# Mutating a nanobody against a Lactobacillales carrier domain

A phenylalanine, flanked by a histidine and a second phenylalanine, sits on a helix near the end of our target, a carrier domain-containing protein from Lactobacillales. Nearby runs a loop that mixes oily and acidic side chains.

The target sequence, possibly one domain of the protein: MNIEKLLSGLVEEKVINDIIGNIEQFEYVPIKNLGVDSLALMELVLRIEEQAGIEIDFDEFEVDSVSTLNKISHFFNQSEELK

The starting nanobody: QVQLVESGGGLVQAGGSLRLSCAASGRTDSIDIMGWFRQAPGKEREIVGAINFSLAVRYYADSVRGRVTISRDYAQNTVYLQMNSLKPEDTAVYYCAAGPDAPVYGMMREDKYDYWGQGTQVTVSS

Backbone model:
């Protein structure tokens, strides 16, 4: 997951730099509190599709699935969990 | 117990189209992902594509991306694999599989799928 590519232009660059340098402090913070408004959220979801190589069904998609960086990472998790 | 029944296989000319169906029955409340796999003679079984109902996402293998679409019936528990622009290389037995929730990258792994259909033959003639 490339955080800068996901958030560039949607969140202030200073905030992006803080997140990258302190990921464990930000990963459970609601992304709306990081500056992602409703319009930015739509663009973010499209970037997730592109970066993860998936298709999101917008008719059934729940916004809470991407409400934090931790939840967003769920779209990029490796298949190590078994089992 | 979950039963999966594939249908829609057959013989088709190169460049043609075919729609496969996978109907799930039984205790389907534990099913969060469904996938399509295929196995050509003498090859290992490989992912074609998958759908995660919980995350509302679809995944397609690079070899078929742009030529296949996974969709589901409004009645639930039935998924379709629409295959277009078929090539002789698409000749294989196609399997439907179902399993519990998994991360997106896990959807391509056979070991995430607890239930498997018997398969349906697709043959693409040149």
């Amino acid at each position: 997951m490339n955080i800068e590519k996901l958030l560039s232009g949607l969140v202030e660059e200073k905030v992006i730099n803080d997140i990258i340098g302190n990921i464990e402090q930000f990963e459970y913070v609601p992304i709306k509190n990081l500056g992602v408004d409703s319009l930015a959220l739509m663009e973010l979801v499209l970037r997730i599709e592109e970066q993860a190589g998936i298709e999101i069904d917008f008719d059934e998609f729940e916004v809470d699935s991407v409400s934090t960086l931790n939840k967003i990472s769920h779209f990029f998790n490796q298949s190590e969990e078994l089992k | 117990q979950v039963q999966l029944v594939e249908s829609g296989g057959g013989l088709v000319q190169a460049g043609g189209s075919l729609r496969l169906s996978c109907a799930a029955s039984g205790r389907t409340d534990s099913i969060d992902i469904m996938g399509w796999f295929r196995q050509a003679p003498g090859k290992e079984r490989e992912i074609v594509g998958a759908i995660n109902f919980s995350l509302a996402v679809r995944y397609y293998a690079d070899s078929v991306r742009g030529r296949v679409t996974i969709s589901r019936d409004y009645a639930q528990n039935t998924v379709y694999l629409q295959m277009n622009s078929l090539k002789p290389e698409d000749t294989a037995v196609y399997y439907c599989a179902a399993g519990p929730d998994a991360p997106v990258y896990g959807m391509m792994r056979e070991d995430k799928y607890d239930y498997w259909g018997q398969g349906t033959q697709v043959t693409v003639s040149s």

Residues are numbered sequentially along each chain, not by an antibody scheme. All structures and binding effects here are computed, and none has been checked by experiment. Each trial mutates the reference, meaning the best design so far. At first that is the starting nanobody, which has no reliable placement on the target.

1. What does Arg58Lys do in the nanobody's CDR2 loop? With the reference unplaced, the arginine has no known partners. The mutant ranks worse. Lysine keeps the positive charge, but the complex remains uncertain, so contacts offer no explanation.

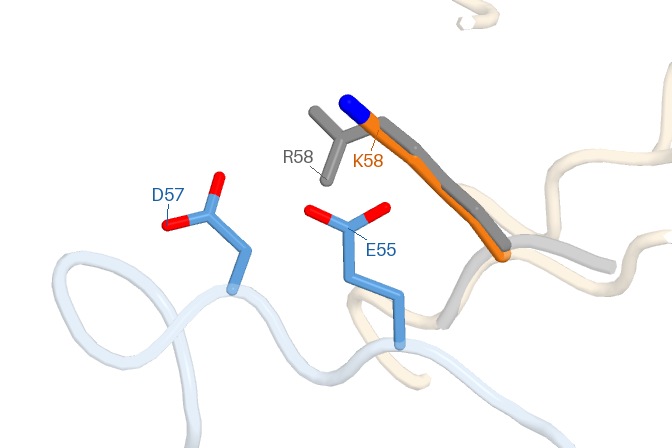
Arg58Lys near target Glu55 and Asp57, with the old side chain in gray, the new one in orange and target residues in blue. Dashes in these pictures mark polar contacts in a single prediction; the discussion ignores those that don't recur across predictions.

2. How does Gly106Pro affect the nanobody's CDR3 loop? The glycine has no dependable contacts. The mutation is predicted to impair binding. There is still no convincing pose, and proline may restrict a backbone that needs freedom here.

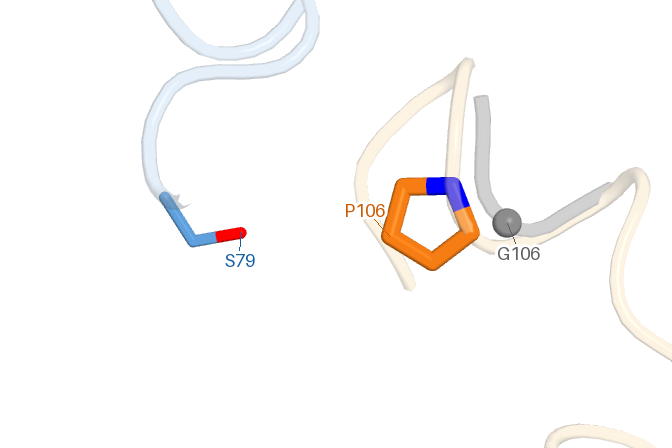
Gly106Pro beside target Ser79.

3. What comes of Ala56Val, a little more bulk in CDR2? What the alanine touches is unknown at this stage. Predicted affinity falls. The valine mutant is also unplaced, leaving the cause open.

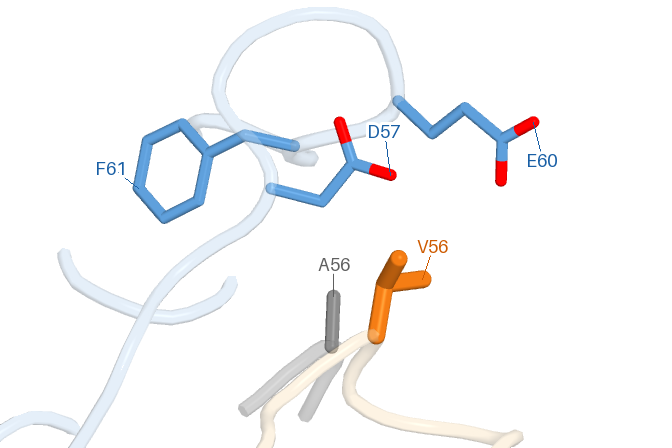
Ala56Val with target Asp57, Glu60 and Phe61.

4. Does the branching change in Leu55Ile matter? This CDR2 leucine has no established partner yet. The design ranks worse. Isoleucine branches closer to the backbone, but without a trustworthy pose we cannot tie that to any contact.

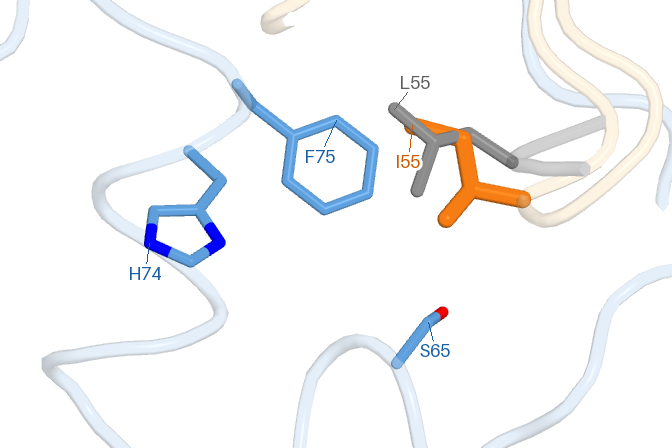
Leu55Ile near target Ser65, His74 and Phe75.

5. How does a longer side chain fare in Ala56Leu? The CDR2 alanine's contacts are still undefined. Leucine is predicted to impair binding, and the placement stays unresolved. Taken with valine, this hints that the position prefers something small.

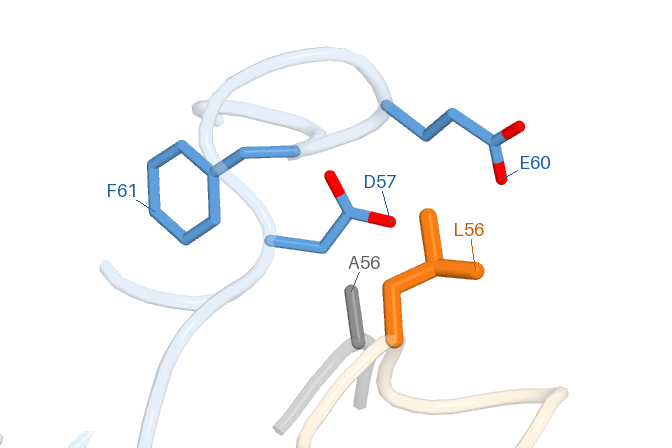
Ala56Leu with target Asp57, Glu60 and Phe61.

6. What happens when Pro103Gly removes a ring from CDR3? The proline has no contacts we can rely on. The mutant ranks better and becomes the reference. A credible pose now appears, with Gly103 grazing the target from His74 through Gln78. Such light contact suggests that glycine helps by letting the loop settle against the helix.

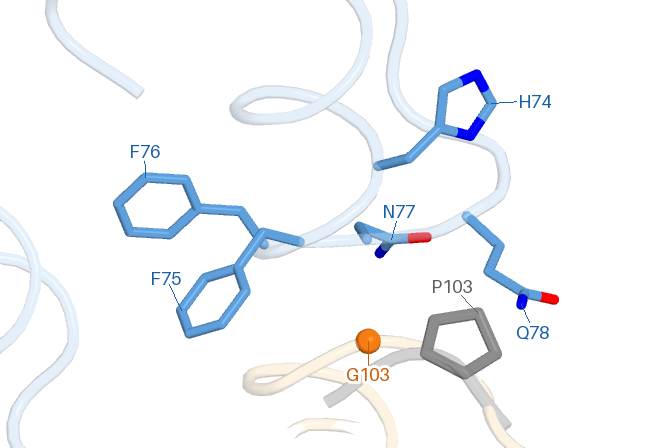
Pro103Gly alongside target His74, Phe75, Phe76, Asn77 and Gln78.

7. What is the effect of Tyr105Leu in CDR3? The tyrosine packs against target Ala52 and Phe76 and hydrogen-bonds to the backbone of target Gln51, while its own backbone bonds to that of Phe76. Predicted affinity falls sharply. The model no longer places the nanobody with confidence, perhaps because leucine offers neither a flat ring nor a hydroxyl.

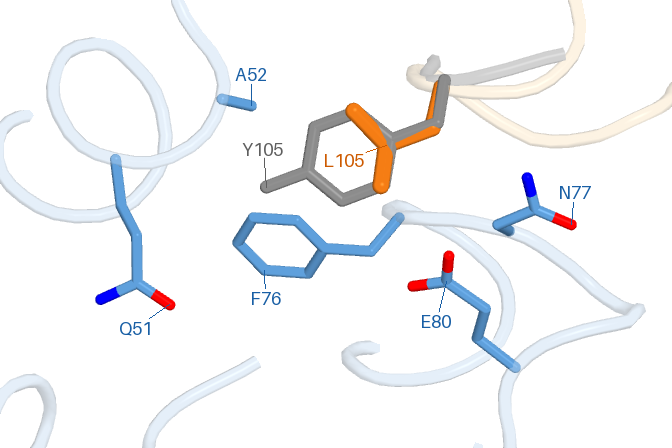
Tyr105Leu among target Gln51, Ala52, Phe76, Asn77 and Glu80.

8. How does Tyr105Lys compare? The CDR3 tyrosine spans target Gln51, Ala52 and Phe76. Lysine ranks far worse, and no reliable pose remains. It can donate hydrogen bonds, but a flexible, charged chain is probably a poor match for the nonpolar surface under the ring.

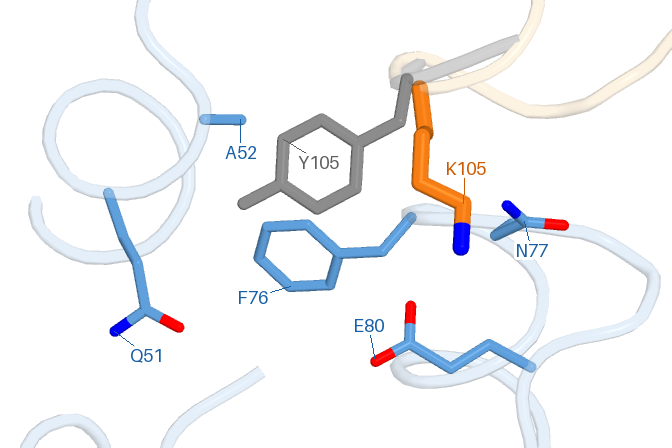
Tyr105Lys, laid onto the earlier design's pose, with target Gln51, Ala52, Phe76, Asn77 and Glu80.

9. What does Val57Glu do to CDR2? The valine rests against target Ile54, Ile56 and Phe75. The modelled interface deteriorates badly, and the placement becomes uncertain. Glutamate would have to shed water to enter this oily patch, which has no positive charge to compensate.

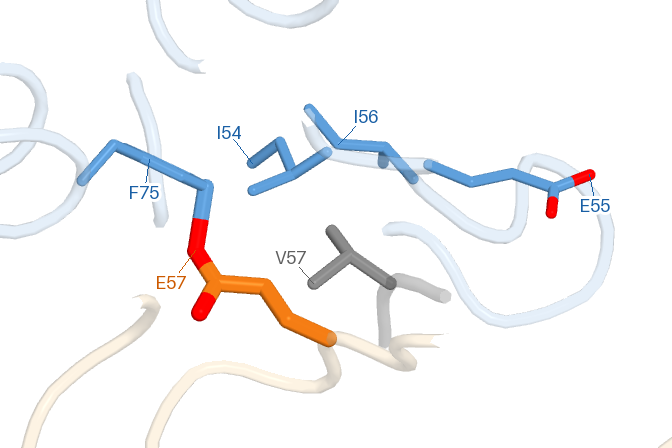
Val57Glu with target Ile54, Glu55, Ile56 and Phe75.

10. What follows from Tyr59His, at the end of CDR2? The tyrosine only brushes target Gly53. The mutant ranks worse. Histidine gains a hydrogen bond to the Gly53 backbone, but over in CDR3, Val104 and Tyr105 lose their backbone bonds to target Phe76. The local gain seems to be outweighed by a looser fit elsewhere.

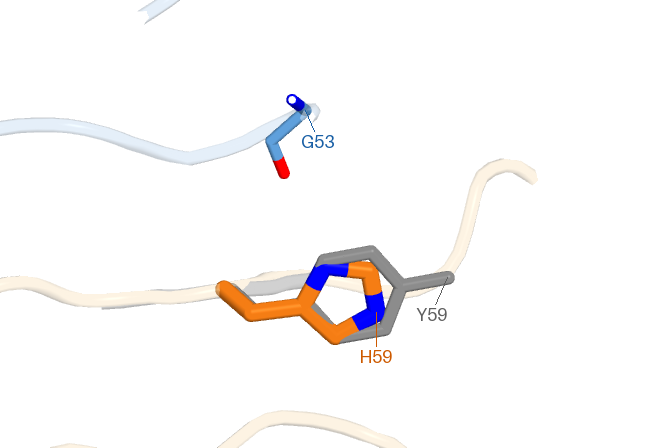
Tyr59His next to target Gly53.

11. How does an aromatic ring fare in Leu55Tyr? In the current reference, this CDR2 leucine packs on target Phe75. Predicted affinity rises, and the mutation joins Pro103Gly in the reference. Tyrosine keeps the Phe75 contact and also reaches target Ser65, although nanobody Ala56 stops packing on target Phe61. The broader ring plausibly covers enough surface to repay that loss.

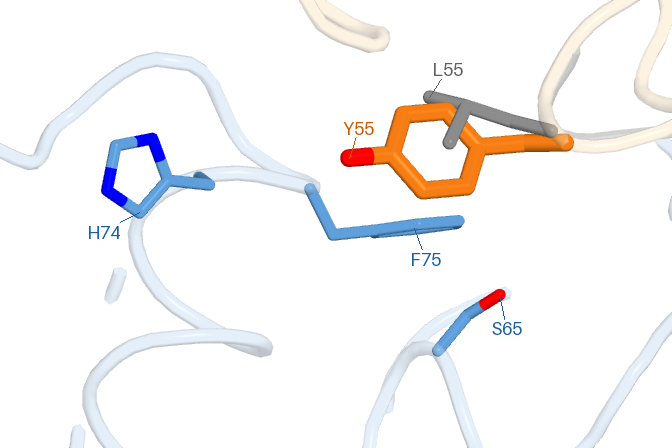
Leu55Tyr with target Ser65, His74 and Phe75.

12. What does the flexible, nonpolar side chain of Tyr105Met bring to CDR3? The tyrosine still bonds to the target's Gln51 backbone and lies against Ala52 and Phe76. The mutation is predicted to impair binding severely. The model cannot settle on a pose, suggesting that hydrophobic bulk alone is not enough.

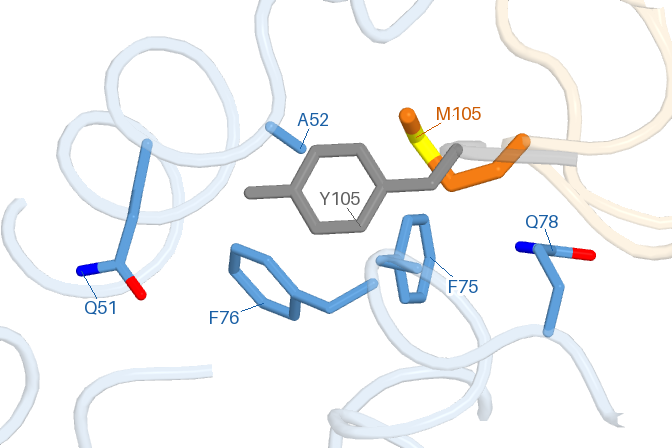
Tyr105Met among target Gln51, Ala52, Phe75, Phe76 and Gln78.

13. What happens when Tyr105Phe removes just the hydroxyl? That group is the likely partner of the target's Gln51 backbone, while the ring meets Ala52 and Phe76. The design ranks far worse. Even with the ring retained, the pose becomes unreliable, which points to the hydroxyl as an important anchor.

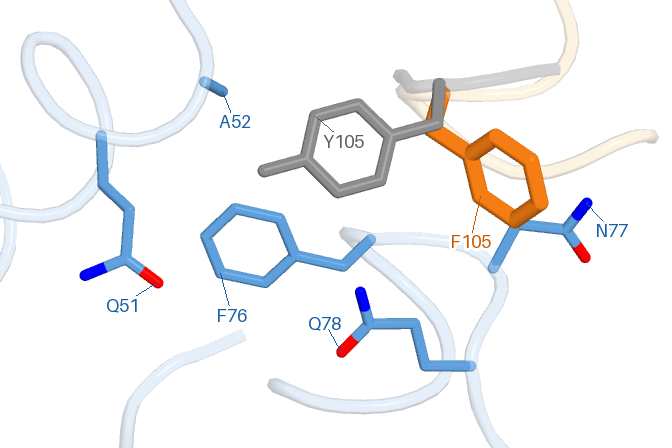
Tyr105Phe, laid onto the earlier design's pose, with target Gln51, Ala52, Phe76, Asn77 and Gln78.

14. What difference does one methyl group make in Gly103Ala? The CDR3 glycine skims target His74 through Asn77. The modelled interface deteriorates markedly. The nanobody shifts, and alanine makes no lasting contact. Its neighbour Val104 loses a backbone bond to target Phe75 and its packing on Phe76, while framework Tyr60 leaves target Glu55. Since proline also trails glycine, this spot may need an unusual backbone shape or lack room for a side chain.

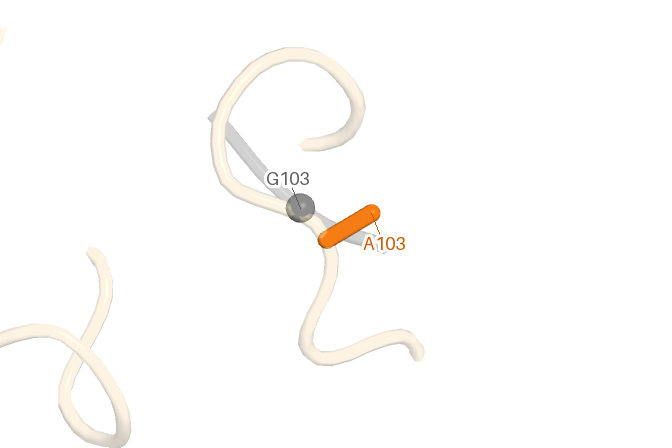
Gly103Ala, with the old binder laid onto the new pose and no target residue close enough to draw.

15. How does a positive charge fare in Tyr55Arg? The CDR2 tyrosine lies against target Ser65 and Phe75. Predicted affinity falls. Arginine holds on to Phe75 and hydrogen-bonds to the target's His74 backbone, but gives up Ser65. The ring's wider packing appears to be worth more than the new bond.

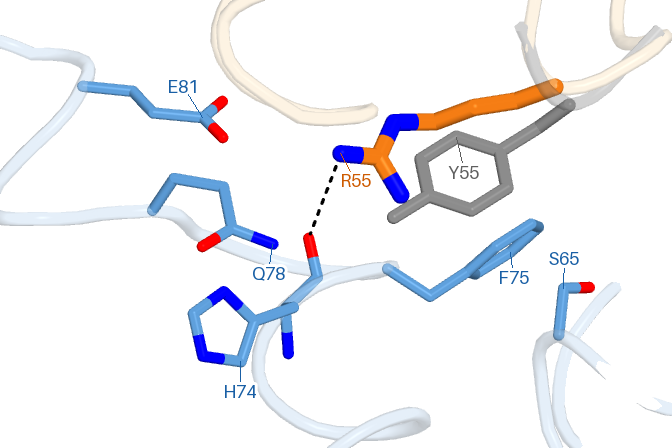
Tyr55Arg with target Ser65, His74, Phe75, Gln78 and Glu81.

16. What about a short, polar residue in CDR3, with Tyr105Asn? The tyrosine links the target's Gln51 backbone with Ala52 and Phe76. The mutant ranks far worse. Asparagine packs on Phe76 and bonds to its backbone, but Gln51 and Ala52 go untouched. Of the residues tried here, apparently only tyrosine combines the necessary reach, ring and polar tip.

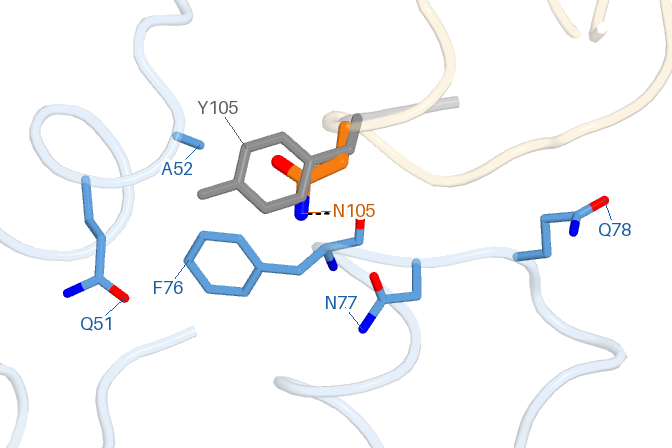
Tyr105Asn among target Gln51, Ala52, Phe76, Asn77 and Gln78.

17. What does Arg58Leu change in CDR2? The arginine forms a salt bridge with target Asp57, and its backbone pairs with that of target Glu55. The mutation is predicted to impair binding greatly, and the pose is no longer dependable. Losing the salt bridge is a likely cause. Lysine also fell short, though in an unplaced design, so arginine's shape may matter along with its charge.

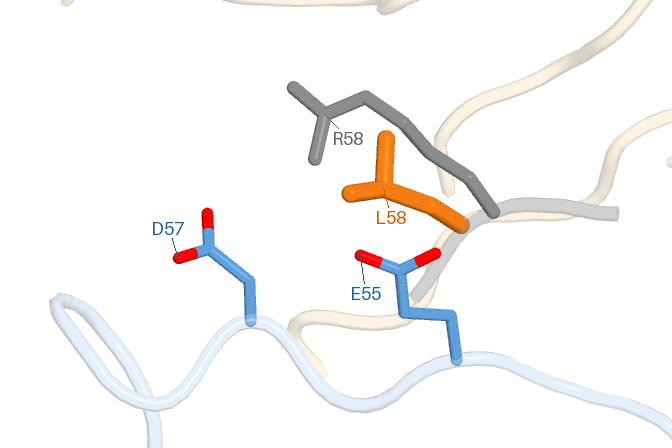
Arg58Leu beside target Glu55 and Asp57.

18. How does CDR3 respond to Asp101Pro? The aspartate has no consistent contact with the target. The modelled interface improves, and the mutation is carried into the reference. Proline just grazes target Gln78, which hardly explains the gain. It may stiffen the loop in a useful shape, or the benefit may come from removing a negative charge near an acidic target.

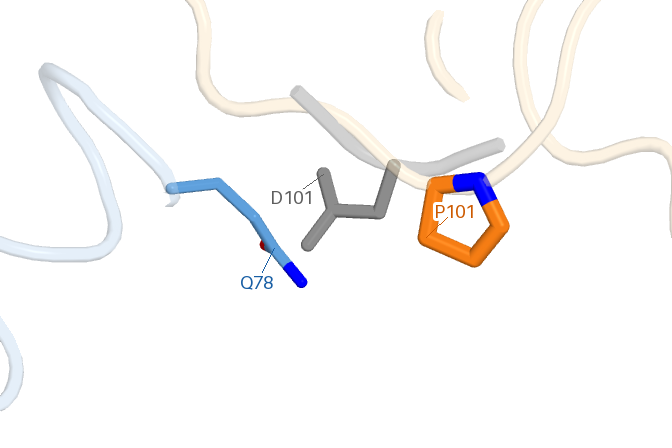
Asp101Pro near target Gln78.

19. What does Ala56Asp do in CDR2? The alanine packs against target Glu60 and shares a backbone hydrogen bond with target Asp57. Predicted affinity falls steeply, and no convincing placement survives. Repulsion from those acidic residues is plausible. Valine and leucine ranked worse in the unplaced starting design, so size may contribute too.

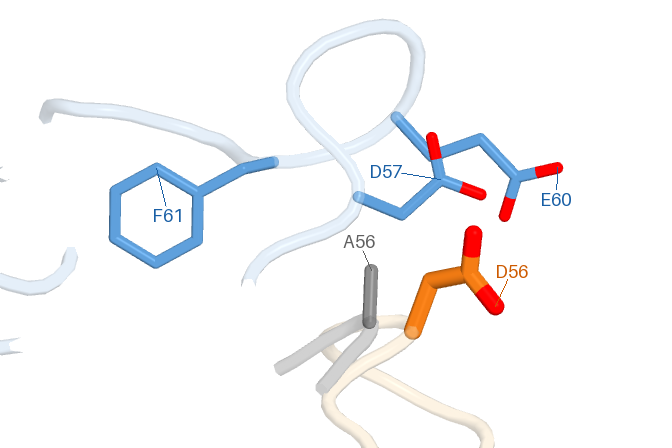
Ala56Asp, laid onto the earlier design's pose, with target Asp57, Glu60 and Phe61.

The best design overall is Leu55Tyr/Asp101Pro/Pro103Gly. It ranks far better than the starting nanobody, though its predicted interface carries only moderate confidence.

Its sequence: QVQLVESGGGLVQAGGSLRLSCAASGRTDSIDIMGWFRQAPGKEREIVGAINFSYAVRYYADSVRGRVTISRDYAQNTVYLQMNSLKPEDTAVYYCAAGPPAGVYGMMREDKYDYWGQGTQVTVSS

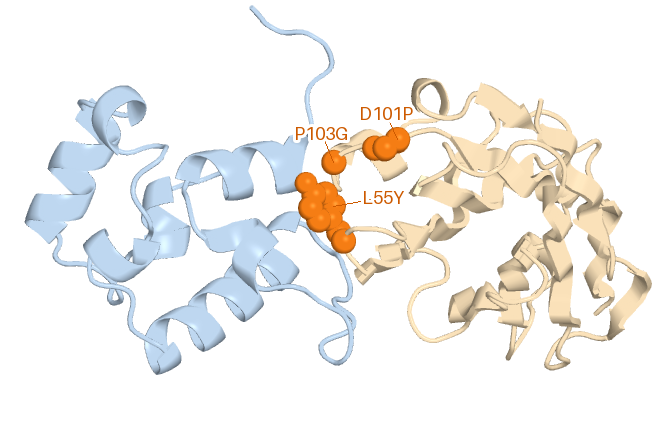
The final complex, with the target in pale blue, the nanobody in pale orange and the side chains that differ from the start as orange spheres.

The predictions favor covering the target's nonpolar patch of Ile54, Ile56, Phe75 and Phe76 while hydrogen-bonding to the backbone around it. On the nanobody, that means a compact hydrophobic Val57, a broad Tyr55 across target Ser65 and Phe75, and Val104 both packing into the patch and bonding to the backbone of the phenylalanines. Tyr105 appears to need its ring and its hydroxyl to reach from target Phe76 to Gln51. Behind these contacts, CDR3 does best with glycine at 103 and proline at 101.

Along the target's acidic loop, the models prefer a small, neutral Ala56 and an Arg58 facing target Asp57. The nanobody framework helps too, with Tyr60 packing on target Glu55, Arg65 bonding to the target's Gly53 backbone and Tyr74 bonding to target Glu60, although none of these was mutated. The predictions argue against acidic residues at nanobody positions 56 and 57, a side chain at 103, replacing Tyr105 or Arg58, and gaining a hydrogen bond at the expense of established contacts.